# Editing a nanobody against a Streptomyces oxidase-family protein

The target is a Streptomyces protein of the pyridoxamine 5'-phosphate oxidase family, possibly a single domain of it.

Target sequence: MVQNNAFRALDRQECIGLLAKVPVGRVVYTRQALPAVLPVNFALDTDASVLLCTSATSDLVRAIDGSVVAFEGDEFDPVTRSGWSVVVTGRAAVVTDPAEHERLSRSGPGSWMPMRDEVFVRIASEVISGRELIGARAAL

The binder is a 116-residue nanobody with three variable loops, CDR1 to CDR3.

Starting sequence: QVQLQESGGGLVQAGGSLRLSCVASGRTFSTLVMVWFRQAPGKERKFVAAIGIGGTTYAESVKGRFTISRDNAKNTVHLQMNSLKPEDTAVYYCHSSDFRSGRSYWGKGTQVTVSS

This is the structural model for those sequences.
Amino acid sequence: MVQNNAFRALDRQECIGLLAKVPVGRVVYTRQALPAVLPVNFALDTDASVLLCTSATSDLVRAIDGSVVAFEGDEFDPVTRSGWSVVVTGRAAVVTDPAEHERLSRSGPGSWMPMRDEVFVRIASEVISGRELIGARAAL
Amino acid sequence: QVQLQESGGGLVQAGGSLRLSCVASGRTFSTLVMVWFRQAPGKERKFVAAIGIGGTTYAESVKGRFTISRDNAKNTVHLQMNSLKPEDTAVYYCHSSDFRSGRSYWGKGTQVTVSS
């Protein structure tokens, strides 16, 4: 157990609200029996599942489709030494339902050019947890 | 370029109602998830409600009083706020992000003031 009076455990709704504020997080997965970490753009759905858009031929898709992974988002202010970290853990799967794929394909700015081989990956929110680092004495 | 514009804020007595709107402008804009946040004076911006593909979710403090809805034909998201309380006083922001580019879009905010 780490004793730090500045840390606070976050509930599910707090985790969702914090993740919704940031556009980039990190997928933590297993590659060749070793941990790997990859920064990714993402969106958070209302059930706290994590949505990724990438290439069908990417090494990421091959490594994570059908596997349990973690996704981590955070924000840290080095001046106040305060911030938060949220982890979503769950099964990653390529979106194969044609209606869902079509809805995801239409999302985003209208002038944006999607990749021709784009796929969407959903990480289910089977476990969500988070911690807040409180900078109550942060003036350093 | 995508811009978000909130409207519908104002002064209302406790127990009253307001309906906020968030219109996305620019070229064709379709969002996967639209989120309302609010920021009280001197406080951090806090989650209020979100609407996405699979439905809606709400902060505990607003459940049963606020309803988020979307009109995709008009690129508009609404927040119906009923049974307003003084603690709902804040600037309300709508937010969306583009998971292809990683860009975040925030409106300028609309002030809601609930008098006791």

Numbering runs sequentially along each chain, not by an antibody scheme. On the target, the site spans a helix from Q13 to K21, strands and turns from N41 to C53, a second helix from R103 to R106, and a loop from S107 to S111.

All structures and binding effects here are computed predictions, not measurements. Each mutant is compared with the baseline, the best design so far. Edits are always in the binder, and target residues are identified as such.

## D98->Y, G102->E and S104->D

Do D98->Y, G102->E and S104->D leave binding unchanged? No, predicted binding falls sharply. In the baseline's CDR3, D98 rests against target P109, while G102 and S104 graze the area around target P23. The mutant cannot be placed reliably, so its contacts are unknown and no single edit can be blamed.

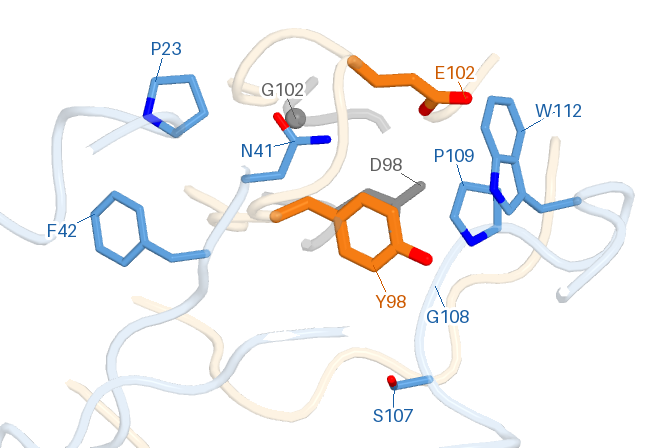
D98->Y and G102->E, laid onto the earlier pose near target P23, N41 and P109, with old side chains gray, new ones orange and target residues blue. In every panel, a dashed line is a polar contact in that particular model; the text follows the consensus of the predictions, so the two can differ.

## V33->K

What does V33->K do to the strength of the complex? It is predicted to weaken it greatly. V33, in CDR1, lightly brushes target L44 and D45, and with lysine no trustworthy pose emerges. Despite the nearby aspartate, a long, charged side chain probably fits this spot poorly.

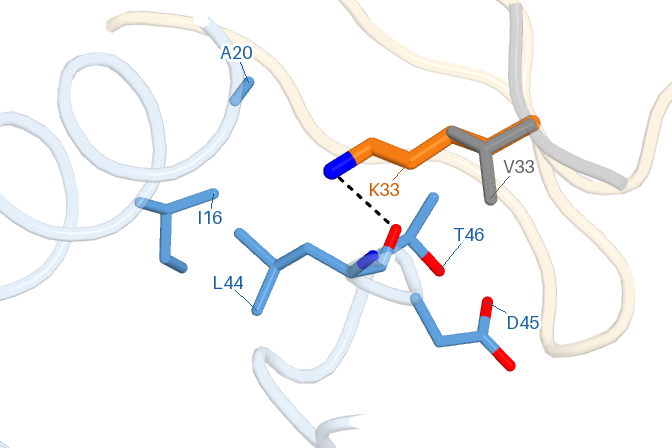
V33->K beside target L44, D45 and T46.

## S30->D, T57->K and R100->H

Is the mutant with S30->D, T57->K and R100->H a stronger binder than the baseline, or a weaker one? A much weaker one, by prediction. In the baseline, S30 makes a backbone hydrogen bond to target G108, and T57 bonds to target Q13. R100, in CDR3, forms a salt bridge with target E118 and bonds to the backbone of target L104, S105 and S107.

The mutant's placement is too uncertain to interpret. Histidine lacks arginine's reach and dependable charge, a plausible cause, but the other edits may contribute.

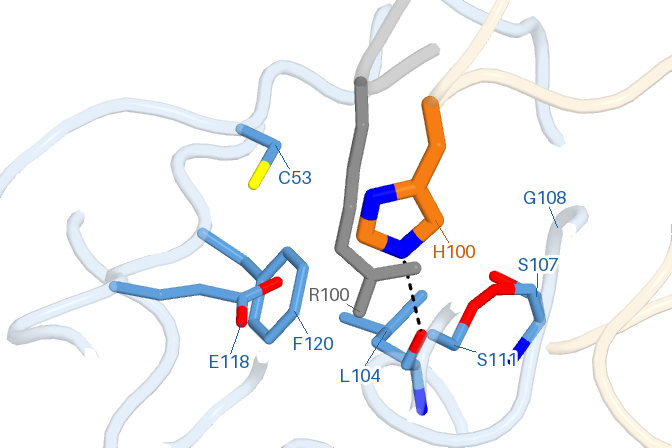
R100->H among target C53, L104, S107 and E118.

## R27->Y

Would R27->Y be worth keeping for binding purposes? Not especially; predicted binding barely changes. R27, in CDR1, only skims target S111. Tyrosine lies against target P109, as binder Y105 now does too, and R100 reaches target S111. Aromatic rings often pair well with proline, but these added contacts bring no clear benefit.

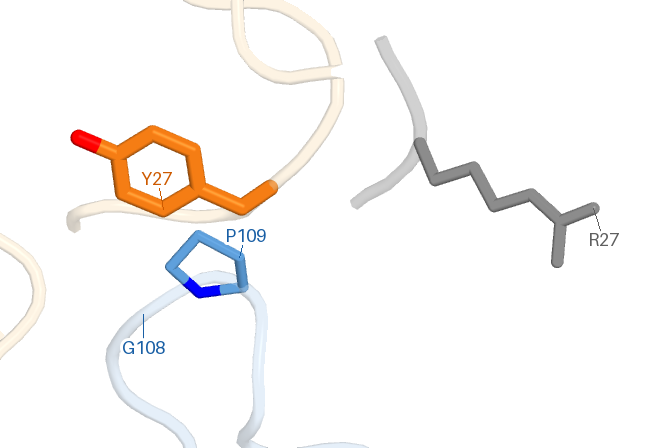
R27->Y near target G108 and P109, with the old binder laid onto the new pose.

## R103->T

Can R103->T be regarded as beneficial for engaging the target? No, it is predicted to be inconsequential. Neither side chain holds a steady contact from this CDR3 position. Binder G55 loses its backbone hydrogen bond to target T46, at no evident cost.

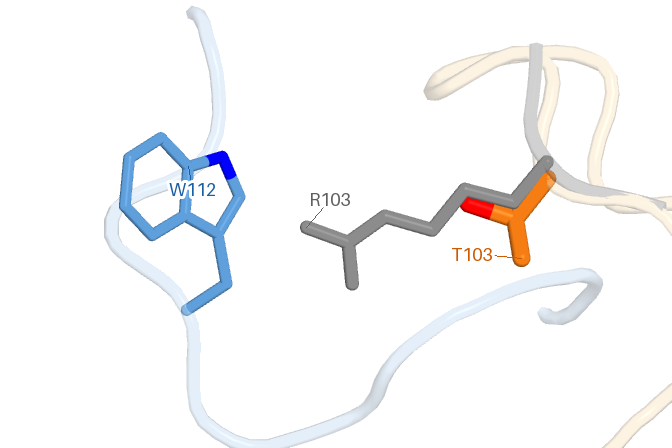
R103->T, with target W112.

## R27->Y, V33->I and T57->L

Does the mutant with R27->Y, V33->I and T57->L bind less or more avidly than the baseline? More avidly, according to the prediction. Y27 lies against target G108 and P109. I33 settles against target L44 and T46, where valine made only glancing contact with the strand. In CDR2, L57 trades threonine's hydrogen bond to target Q13 for nonpolar contact with target Q13 and I16. Binder G54 also gains a backbone bond to target D45, and S97 meets target P23, though a few contacts elsewhere lapse.

Since R27->Y alone made little difference, the gain probably involves better hydrophobic filling at 33, 57 or both. All three edits are carried forward into the new baseline.

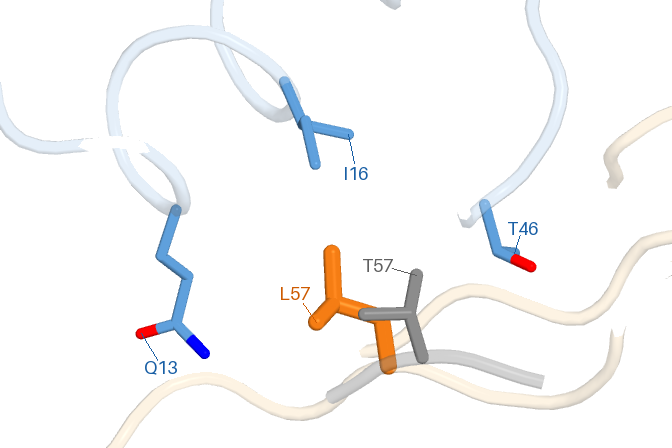
T57->L beside target Q13, I16 and T46.

## F99->S

Does F99->S leave binding unchanged? No, predicted binding drops steeply. The ring of F99, in CDR3, nestles among target F42, A43, L51, C53 and F120. Of these, serine retains only A43, while forming hydrogen bonds with target N41, G108 and G110. Binder V2 and D98 also lose touch with target P109. New polar bonds apparently cannot compensate for emptying a hydrophobic pocket.

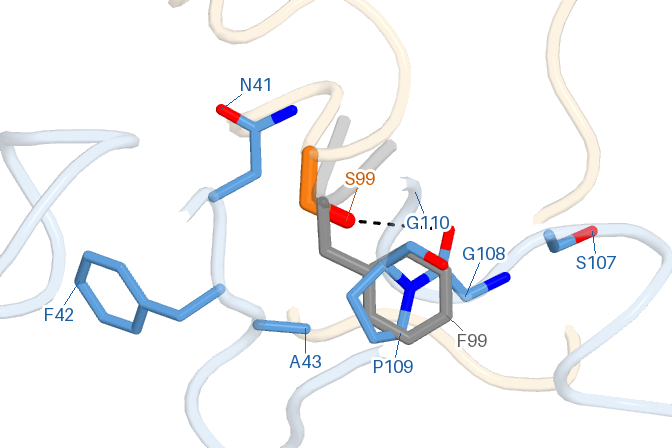
F99->S near target N41, F42, A43 and G108 to G110.

## G52->I

What does G52->I do to the strength of the complex? It weakens the modelled complex considerably. G52, in CDR2, sits at the fringe of target D45 and T46, and isoleucine still only grazes T46. Meanwhile, binder I53 loses its backbone bond to target D45, and S97 and R100 lose contact with target P23 and G110, respectively. The branched side chain may distort a loop that depends on glycine's small size or flexibility.

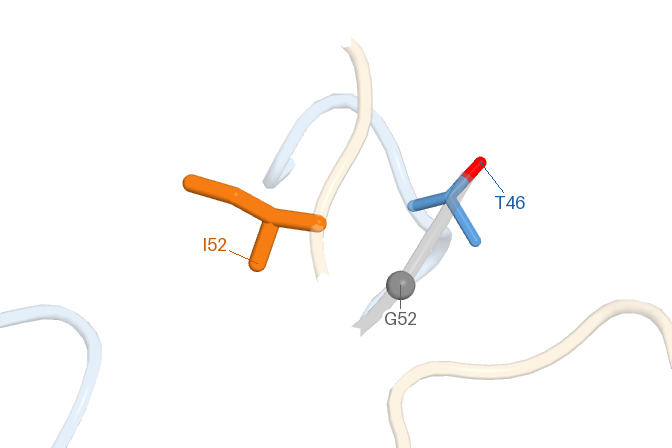
G52->I near target T46, with the old binder laid onto the new pose.

## G102->M

Which better describes the G102->M mutant, a stronger binder or a weaker one? A weaker one, in the prediction. Glycine makes faint contact with target P23, V24 and N41, whereas methionine leans on target V24. That added hydrophobic contact does not explain the decline; perhaps CDR3 needs glycine here to bend comfortably.

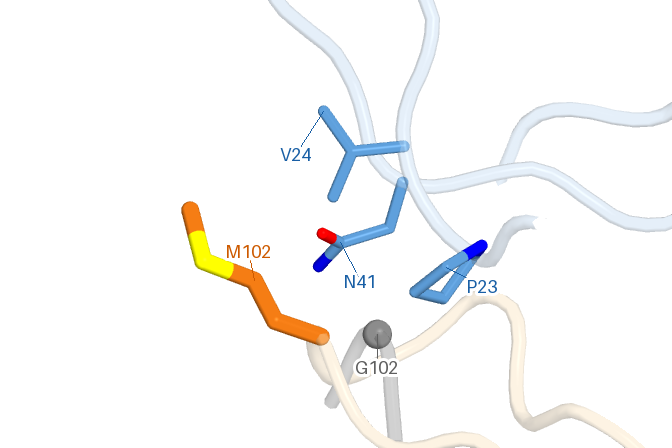
G102->M beside target P23, V24 and N41.

## A59->H

If A59->H were adopted, would binding benefit? Not noticeably; the prediction stays about level. Histidine turns a marginal CDR2 contact with target Q13 into a closer one, and binder I53 meets target L104. Extra contact at this edge seems to count for little, so alanine stays.

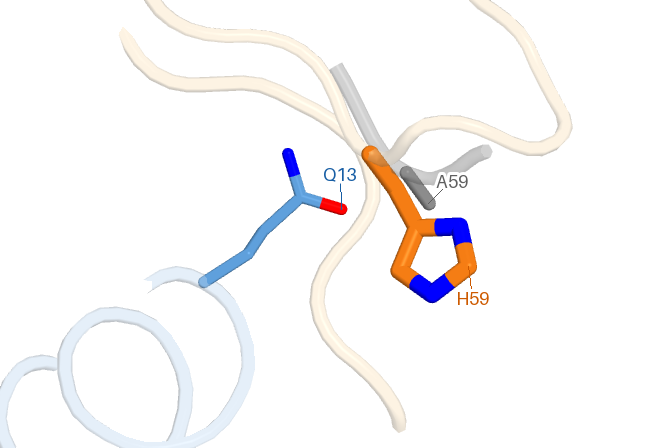
A59->H next to target Q13.

## I33->L, S97->V and R100->G

Can I33->L, S97->V and R100->G be regarded as beneficial? No, together they are predicted to be highly detrimental. L33 keeps isoleucine's contacts with target L44 and T46 and adds D45, while V97 touches target P23 as serine did.

G100 keeps only the backbone bond to target N41. Gone are the salt bridge to target E118, the bonds to target S105 and S107, and contact with target C53, G110 and S111. Losing arginine is the likeliest cause, although it is not tested alone.

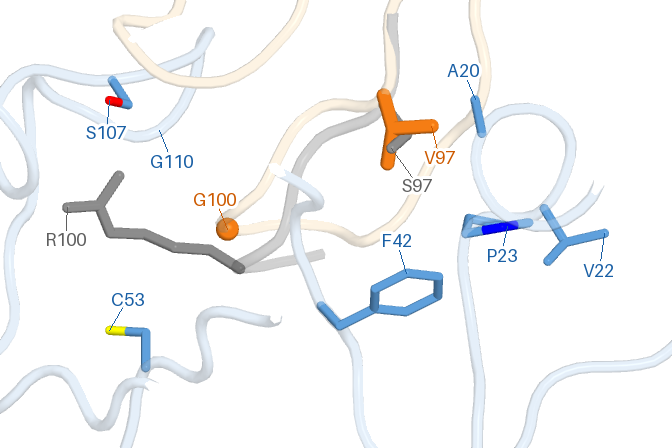
R100->G and S97->V, with target P23, C53, S107 and G110.

## R103->T on the edited baseline

Does the R103->T mutant now bind less or more avidly than the baseline? About equally, by prediction. Arginine here just brushes target P23, and threonine makes no lasting contact. Binder S97 also slips away from target P23, with little apparent consequence. The edit is not kept.

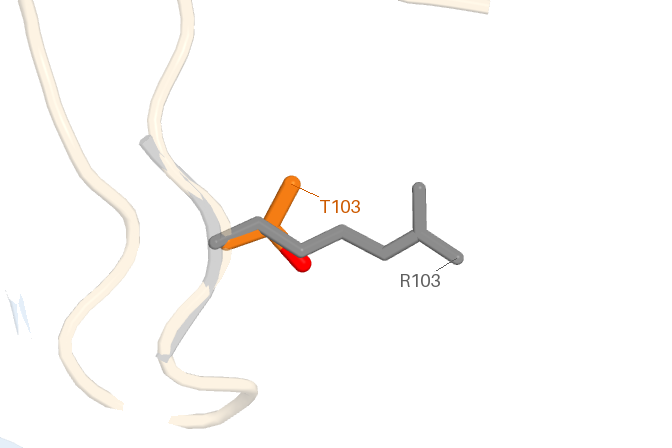
R103->T, with no target residue close enough to be drawn.

## T31->V, L57->I and G102->W

Do T31->V, L57->I and G102->W leave binding unchanged? No, predicted binding goes down. In CDR1, valine keeps threonine's contact with target R103 but, lacking a hydroxyl, loses the hydrogen bonds to target R103 and S107. I57 retains target Q13 and I16 and adds T46. W102 spreads across target V24, P39 and N41, with a backbone bond to the last.

The lost hydroxyl could be responsible, as could replacing G102, which also fares poorly with methionine. This mutant cannot separate the causes.

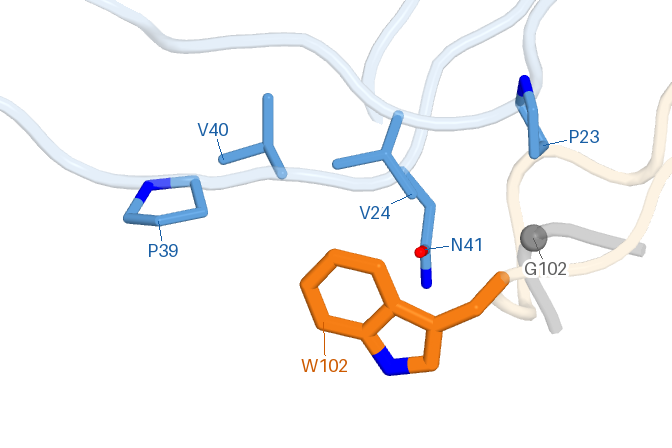
G102->W beside target V24, P39 and N41.

## A59->V, H95->E and D98->W

What do A59->V, H95->E and D98->W do to the strength of the complex? They are expected to weaken it severely. In the baseline, A59 grazes target Q13, H95 in CDR3 bonds to the backbone of target A20, and D98 rests on target P109. No dependable pose is found for the mutant. Glutamate cannot normally donate a hydrogen bond to a backbone carbonyl, and tryptophan may crowd the target loop, but both explanations are conjecture.

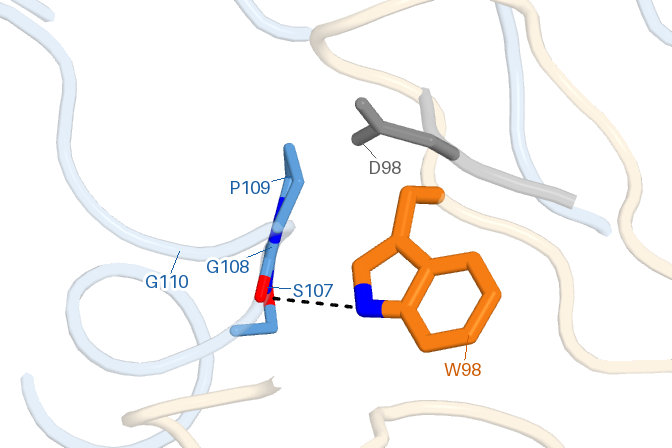
D98->W by target S107 to G110.

## R103->K

Is the R103->K mutant a stronger binder than the baseline, or a weaker one? Neither; it is predicted to bind equivalently. Lysine keeps the positive charge and the faint contact with target P23, while binder I53 picks up contact with the target's own R103. As with threonine, the side chain at binder position 103 seems to matter little.

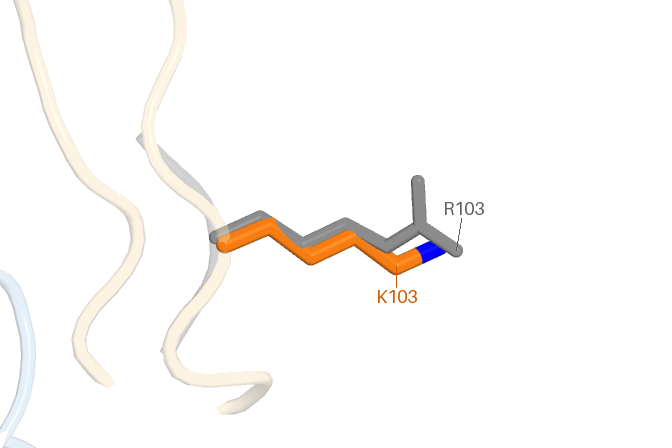
R103->K, with no target residue near enough to be shown.

## Y105->H

Would Y105->H be worth keeping? Not especially; computed binding hardly moves. Y105, in CDR3, lies against target P109, which the smaller histidine only skims. Binder V2, Y27 and D98 also touch that proline, which may make this contact dispensable.

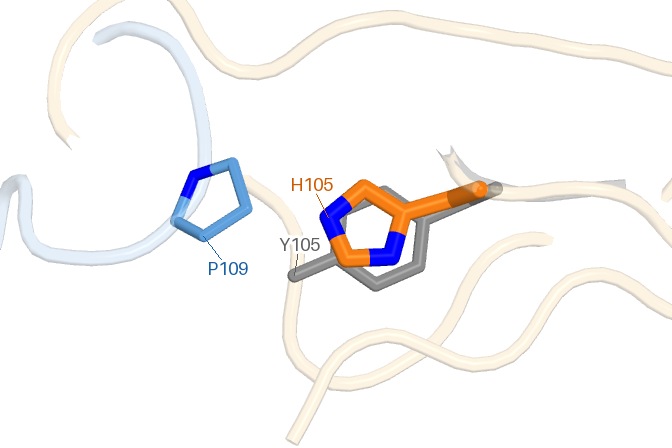
Y105->H near target P109.

## G54->A

Can G54->A be regarded as beneficial for engaging the target? Yes, it is predicted to be beneficial. Alanine preserves this CDR2 position's backbone hydrogen bond to target D45 and adds contact with target D47. The methyl group probably fills a small gap, and it may also steady the loop. The edit is carried forward into the baseline.

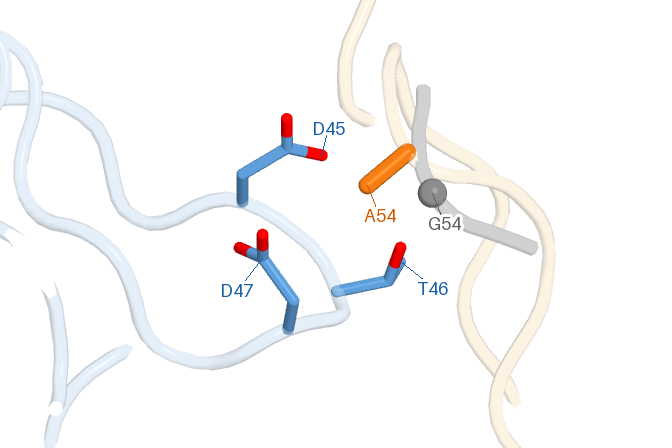
G54->A beside target D45, T46 and D47.

## Y27->M, D98->Y and R103->S

Does the mutant with Y27->M, D98->Y and R103->S bind less or more avidly than the baseline? Less avidly, the prediction says. M27 touches target G108 instead of P109, and S103 gives up a faint contact with target P23. Y98 covers target G108, P109 and W112 but loses aspartate's hydrogen bond to target G110. Binder R100 shifts toward target W112, losing its bond to target S107 and its contact with G110 and S111.

Because positions 27 and 103 tolerate other single edits, the main suspect is Y98 disturbing R100, though this is not isolated.

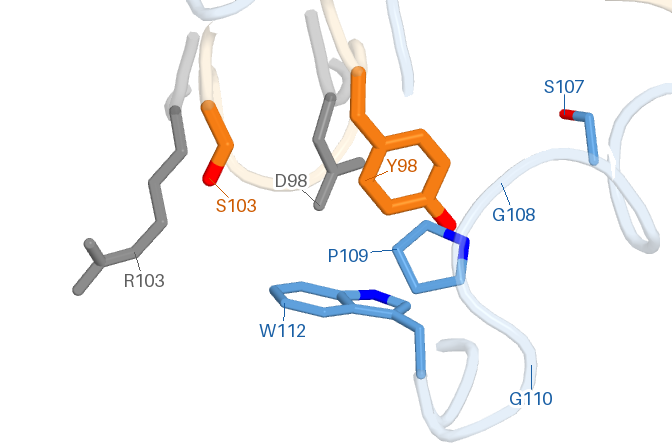
D98->Y and R103->S, with target S107 to G110 and W112.

## The resulting design

The best design carries R27->Y, V33->I, G54->A and T57->L. It is predicted to bind far better than the starting nanobody, and its interface is modelled with confidence.

Final sequence: QVQLQESGGGLVQAGGSLRLSCVASGYTFSTLIMVWFRQAPGKERKFVAAIGIAGTLYAESVKGRFTISRDNAKNTVHLQMNSLKPEDTAVYYCHSSDFRSGRSYWGKGTQVTVSS

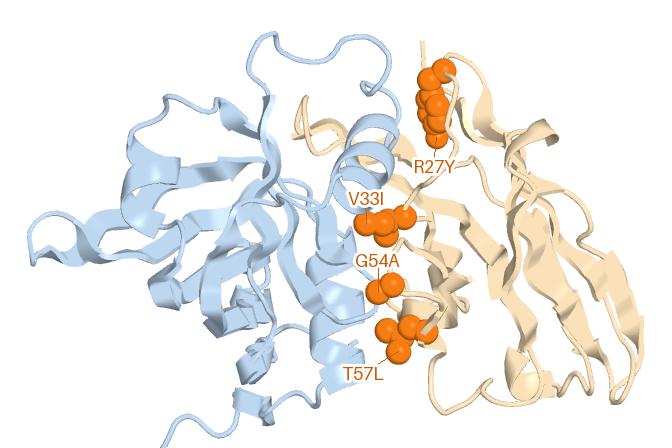
The whole final complex, with the target pale blue, the binder pale orange and side chains that differ from the start as orange spheres.

## What this target wants

The predictions favor an interface anchored by CDR3. Position 99 suits a large hydrophobic ring in the pocket formed by target F42, L51, C53 and F120. Position 100 appears to need arginine, reaching target E118 and the backbone around S105 and S107, though it is replaced only alongside other edits.

Around that core, the predictions favor modest nonpolar additions: isoleucine at 33 against target L44 and leucine at 57 against target I16, which are supported jointly, and alanine at 54 against target D47. Backbone bonds from binder residues 53 to 55 hold target D45 and T46, while framework F37 and F47 cover the target's first helix. Positions 27, 59, 103 and 105 tolerate the single edits tried.

The predictions argue against lysine at 33, serine at 99 and bulky replacements for glycine at 52 or 102. More tentatively, they favor keeping T31, H95 and D98 with their hydrogen bonds. Added contacts alone are a poor guide here, especially when they come at the expense of those made by F99 and R100.